The target is a DUF493 domain-containing protein from Ignavibacteriota.

Target sequence: MIIGEGNKKPNIEYPCKWTFKVIGNDLEKMIAAMEEVSTGFDYEITSSNISKKGNYFSMNLIVLLNSDTERISIYNLLSERPCIKYIL

Starting minibinder: HLKVDFSNFSKKEQDDIKDQMEFLYENAWKELKENRSEYSDDELFVRLEIIYKILKKILSKDPKLLKEMDKKEFNSPEEEFSYQDEIFRAVLQ

In silico complex, binder last:
Amino acid sequence: MIIGEGNKKPNIEYPCKWTFKVIGNDLEKMIAAMEEVSTGFDYEITSSNISKKGNYFSMNLIVLLNSDTERISIYNLLSERPCIKYIL
Amino acid sequence: HLKVDFSNFSKKEQDDIKDQMEFLYENAWKELKENRSEYSDDELFVRLEIIYKILKKILSKDPKLLKEMDKKEFNSPEEEFSYQDEIFRAVLQ
């Protein structure tokens, strides 16, 4: 096994609708963050699940994206929010 | 087969890990696997790499496992699914 470089460059075709699965600990703050970050995009926020212990919520943020730059920018902006634990 | 060394994790940390990994499994990982045909290899590698980094973060107090994970390379999404499945099973069993 070769110890490889991270960040292989996948070839994602645009435009596309990309689903970010957003996981965090404060549903109202998570929705507000998703709306703020997605301002100016064609987006939809759907469904919510809660973990068995009630510590985590999951929401889907579906965004029409035109480039890797847009996808990575949204990912990074969401990840800066303390209420957001993971983005998948 | 794969085992996680929990000796550096407190009991509270172990409970938090199980809750986090169960939620990640049920709300992200299974959807990718069950709907494999709906994703290109490239999209799937992006999503699986994100999960892999999260798993490294969650399990960061097992340095032997972390070293092994850092050395792993995958030639297909199926190889990565299989390895990640082992990690989830080692914790959620």

All structures and changes in binding here were computed, not measured.

The first candidate carried the binder mutations F23R+D42E. F23, on helix 1, had covered the target's I23, N49 to S51 and Y56 to S58, while D42, on helix 2, had touched target P10 and hydrogen-bonded to the N11 backbone. Predicted binding was about the same, so the starting design stayed. In a shifted pose, R23 only grazed target Y56 and Y86, and E42 lost the hydrogen bond. New packing elsewhere may have compensated.

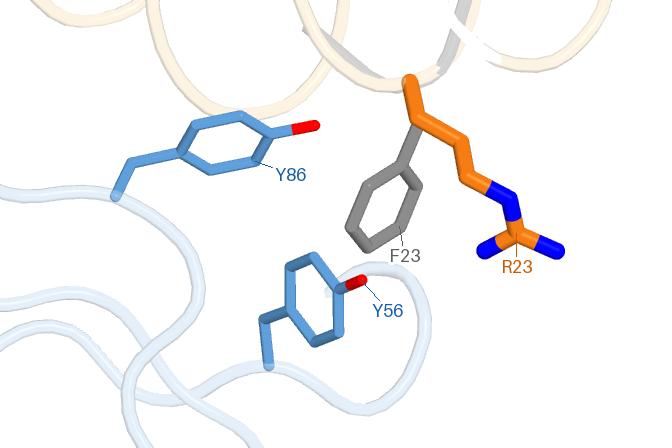
F23R near target Y56 and Y86, with the old binder laid onto the new pose (old side chain gray, new orange, target residues blue). Each close-up shows one of several predicted models, with close polar atoms joined by dashes; only those that persist from model to model count as bonds in the text.

Next came E43L+R47E. Both original residues had rested on target W18, and R47 had hydrogen-bonded to the T19 backbone. This candidate was neither a better nor a poorer predicted binder. L43 brushed target P10 and E47 had no lasting contact, but the shifted binder gained hydrogen bonds to target S51 and Y56, perhaps offsetting the losses.

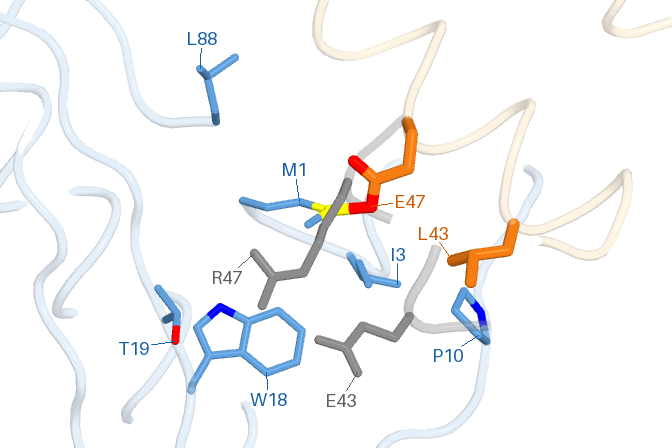
E43L and R47E with target residues including P10, W18 and T19.

F23N+R47Q replaced both the ring on the target's I23/Y56 patch and the arginine on its W18. The result was a far poorer predicted binder, with no reliable pose. Each position had tolerated a change before, so weakening both helices at once may have been the problem.

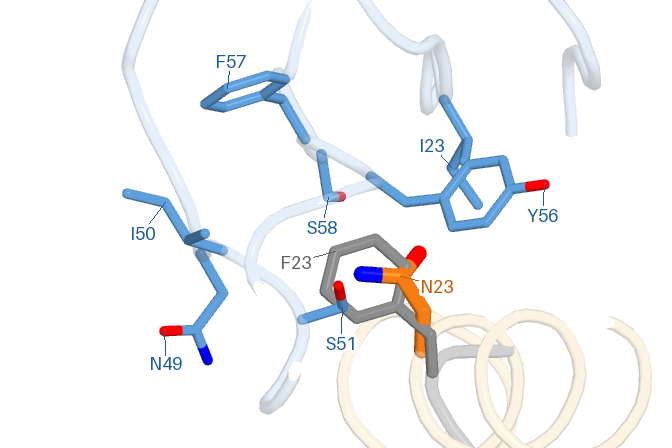
F23N with target I23, N49 to S51 and Y56 to S58.

Q20K+F23L changed that ring along with Q20, which had touched target Y56 and hydrogen-bonded to Y86. It was a better predicted binder and became the best design so far. The pose moved: L23 sat against target I23, Y56 and Y86, K20 skimmed Y86, and binder D19 and E31 formed salt bridges with target K53 and K21. Leucine may have suited the patch by staying hydrophobic with less bulk, though neither mutation was tested alone.

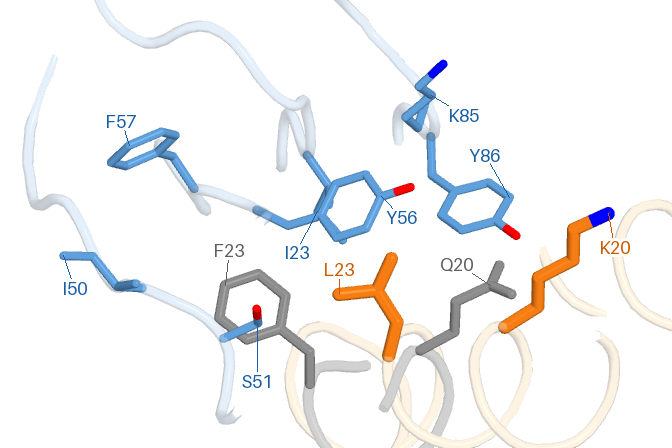
Q20K and F23L with target residues including I23, Y56 and Y86.

In I50N+Y52N, the binder's I50 had lain against target L88, while Y52 had made no steady contact. A poorer predicted binder resulted. N50 touched target Y75 instead, and N52 stayed off the target. Lost hydrophobic packing, at the interface or within the binder, could have been responsible.

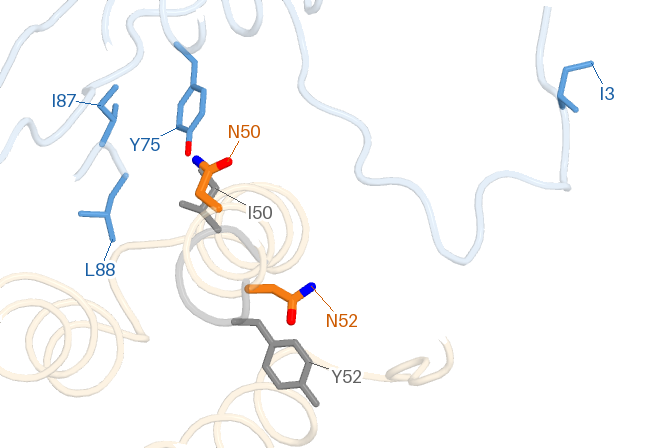
I50N and Y52N with target I3, Y75, I87 and L88.

V46I+F74L altered a valine nestled among target P10, I12 and W18, plus a loop residue without regular contacts. Predicted binding hardly moved. I46 kept the same partners and L74 gained none, suggesting room for an extra methyl group at position 46.

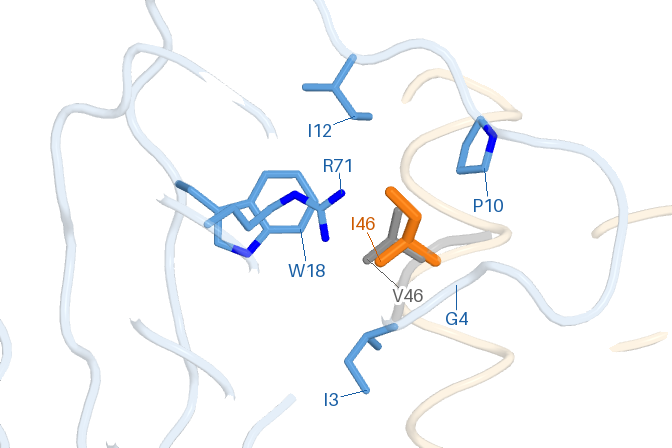
V46I with target residues including P10, I12 and W18.

E43I+I54F changed the binder residues resting on target W18 and Y86, respectively. This made a much poorer predicted binder. Both replacements kept those partners, but the pose shifted, and binder L23 and I51 lost target I23 and L88. Since leucine had been tolerated at 43, crowding by F54 was a plausible, unproven cause.

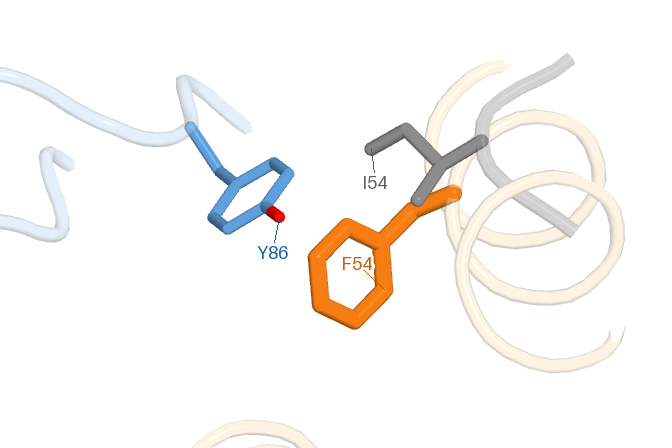
I54F beside target Y86.

K53R+E73I involved the binder's own K53, which had no steady target contact, and loop residue E73, which had grazed target N7. The candidate was a far poorer predicted binder and could not be placed confidently on the target. The old contacts did not explain this.

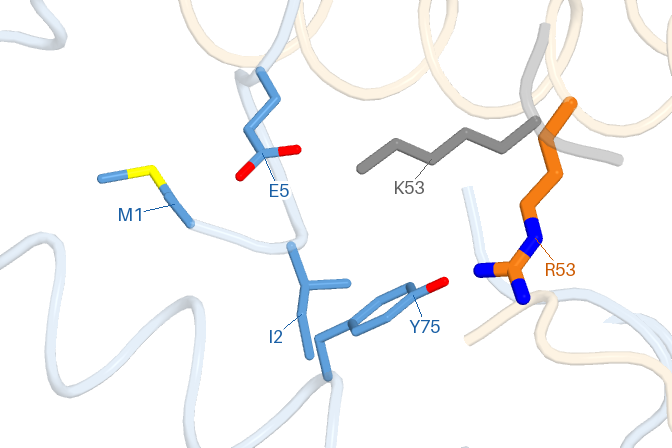
Binder K53R, laid onto the earlier design's pose, with target M1, I2, E5 and Y75.

With D15E+L24I, both mutations fell on helix 1, where D15 had lacked a steady partner and L24 had only just reached target Y86 and L88. This was a better predicted binder, and both were carried forward. I24 packed against those two residues, while E15 still had no partner. Isoleucine's branching near the backbone may have fitted this surface better, although its effect was not isolated.

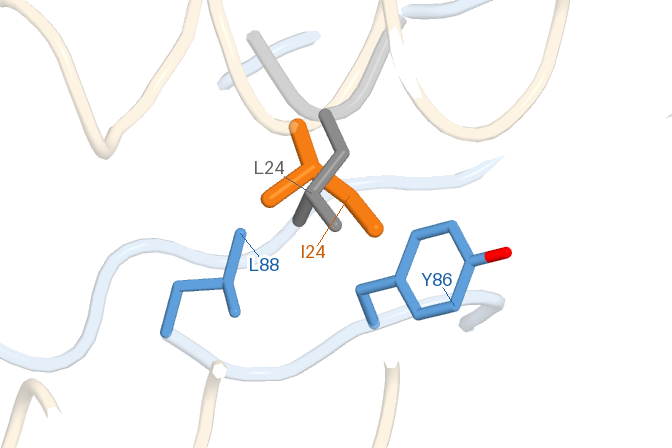
L24I with target Y86 and L88.

F45K+I50N followed, replacing a phenylalanine that had brushed target P10 and the isoleucine on target Y75 and L88. Predicted binding stayed level. K45 grazed target I2, and N50 kept L88. Asparagine was thus tolerable here, hinting that Y52N had contributed to the earlier decline, albeit in a different background.

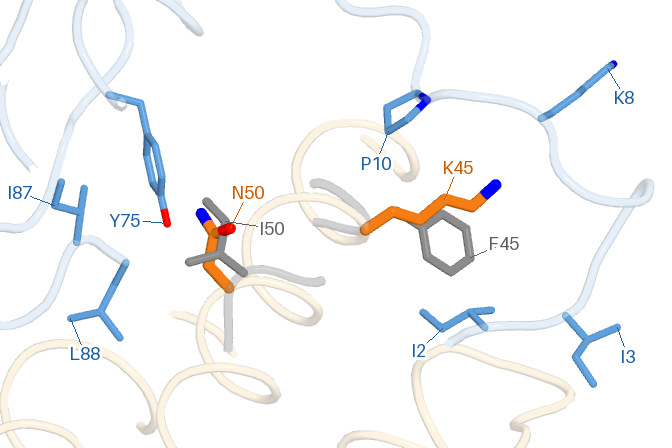
F45K and I50N with target residues including I2, P10, Y75 and L88.

D19N+L23V took the charge from a salt bridge to target K53 and shortened the leucine on target I23, Y56 and Y86. It came out an equivalent predicted binder. N19 lost steady contact, but V23 retained the leucine's partners and binder N27 gained a hydrogen bond to Y56. The salt bridge appeared dispensable.

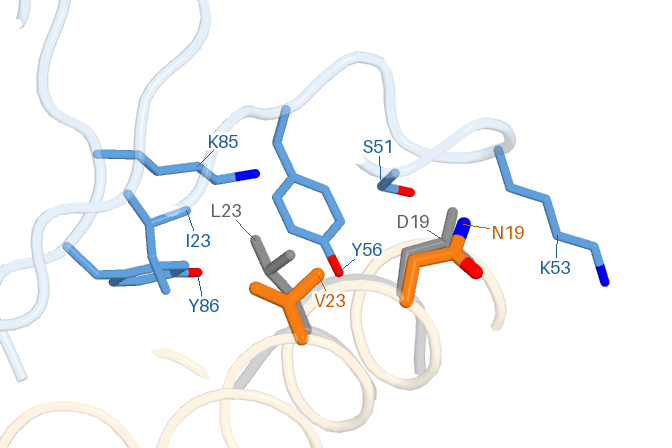
D19N and L23V with target residues including I23, K53, Y56 and Y86.

L23W+V46L enlarged that same leucine and the valine on target P10, I12 and W18. The pair gave a much poorer predicted binder. W23 touched target I23, S51, Y56 and F57, binder N27 lost target I23, and L46 kept the valine's partners. Tryptophan may have been too bulky, or leucine the wrong shape at 46.

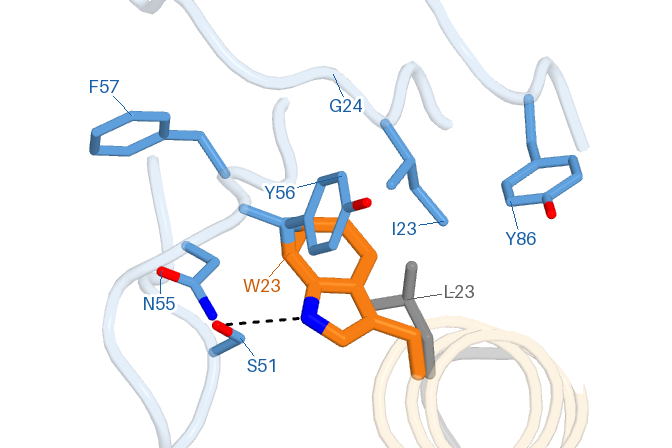
L23W with target residues including I23, S51, Y56 and F57.

F45L+I50E revisited the binder residues near target P10 and on Y75 and L88. There was no real change in predicted binding. The pose shifted, L45 settled on P10, and E50 packed against and hydrogen-bonded to Y75. A polar partner within reach may have helped this site accept a charge.

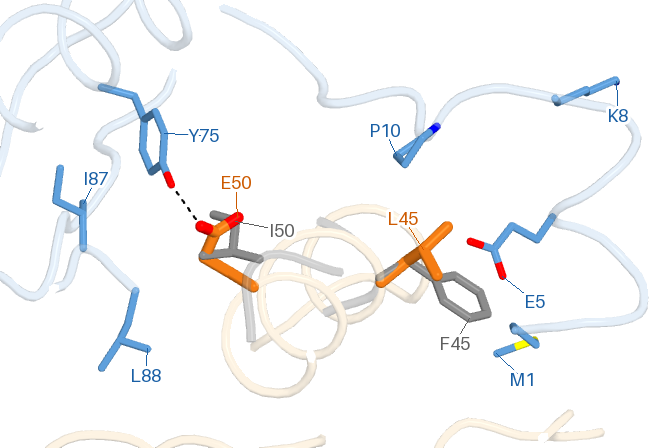
F45L and I50E with target residues including P10, Y75 and L88.

I54V+E80W trimmed the isoleucine on target Y86 and replaced a helix 4 glutamate with no steady contact. A better predicted binder emerged, becoming the best design so far. V54 reached both Y86 and L88, while W80 stayed off the target. As the pose shifted, binder D16 and D19 hydrogen-bonded to target Y56 and S51, though unimproved candidates had shown those bonds too. Valine may have allowed a closer fit, but an indirect effect of W80 remained possible.

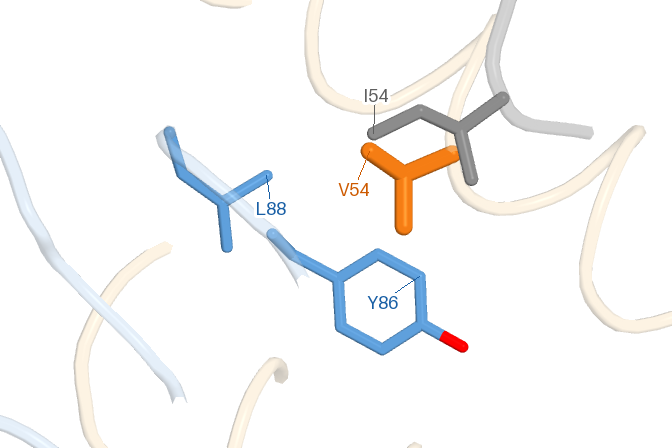
I54V with target Y86 and L88.

D42P+R47M replaced the residues hydrogen-bonded to the target backbone at N11 and T19. It was a poorer predicted binder. P42 touched target P10, N11 and I12, and M47 stayed on W18, but neither side chain could form those bonds. Each bond had been lost separately without evident cost, so losing both, or placing proline in a helix, may have mattered.

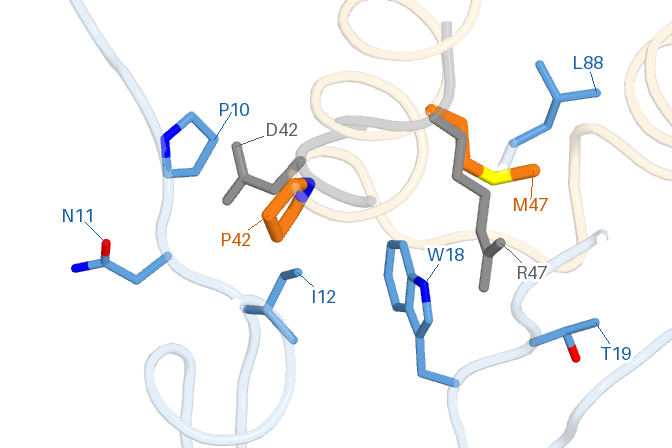
D42P and R47M with target residues including N11, W18 and T19.

In K20M+I51F, the binder's K20 had lain on target Y56 and Y86, hydrogen-bonding to the latter, and I51 had grazed target L88. Predicted binding was essentially unchanged, and neither mutation was kept. M20 spread over target I23, Y56, K85 and Y86, and F51 packed on L88. The added packing may only have balanced the lost hydrogen bond.

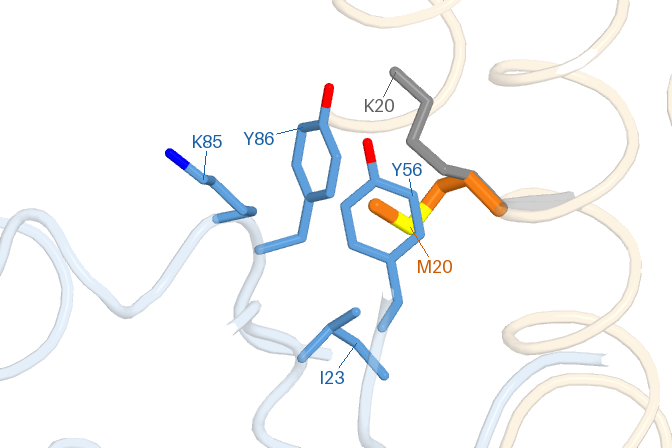
K20M with target I23, Y56, K85 and Y86.

The best design overall combined Q20K+F23L, D15E+L24I and I54V+E80W. It was a far better predicted binder than the starting design, with a confidently modelled interface.

Final sequence: HLKVDFSNFSKKEQEDIKDKMELIYENAWKELKENRSEYSDDELFVRLEIIYKVLKKILSKDPKLLKEMDKKEFNSPEEWFSYQDEIFRAVLQ

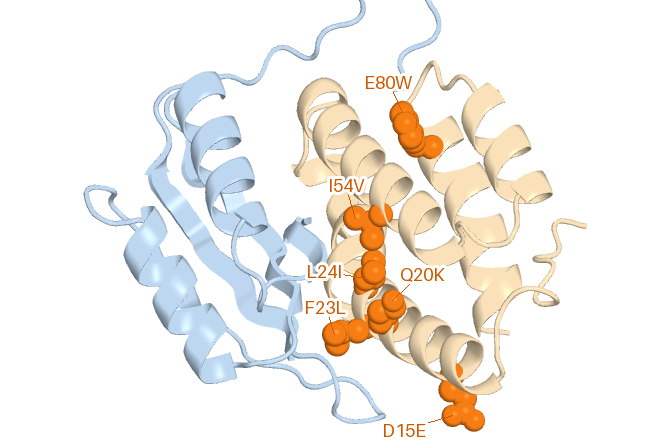
The final complex, with the target pale blue, the binder pale orange and side chains that differ from the start as orange spheres.

For this target, the predictions favored modestly sized hydrophobic side chains on the binder's first two helices: leucine or valine at 23 against target Y56, isoleucine at 24 against I23 and L88, valine at 54 against Y86 and L88, and valine or isoleucine at 46 against P10, I12 and W18. Positions 20 and 50 were more forgiving, accepting polar or nonpolar residues.

Polar contacts surrounded this packing in the final model. Binder E15 and E22 paired with target K53 and K52, while D16, D19 and N27 hydrogen-bonded to Y56, S51 and N49. Binder D42 and R47 held the target backbone at N11 and T19.

The predictions argued against tryptophan at 23, phenylalanine at 54, giving up both of those backbone bonds, and assuming that residues with little target contact, such as binder Y52, K53 and E73, were free to change. Because mutations always came in pairs, each of these single-position preferences remained an inference.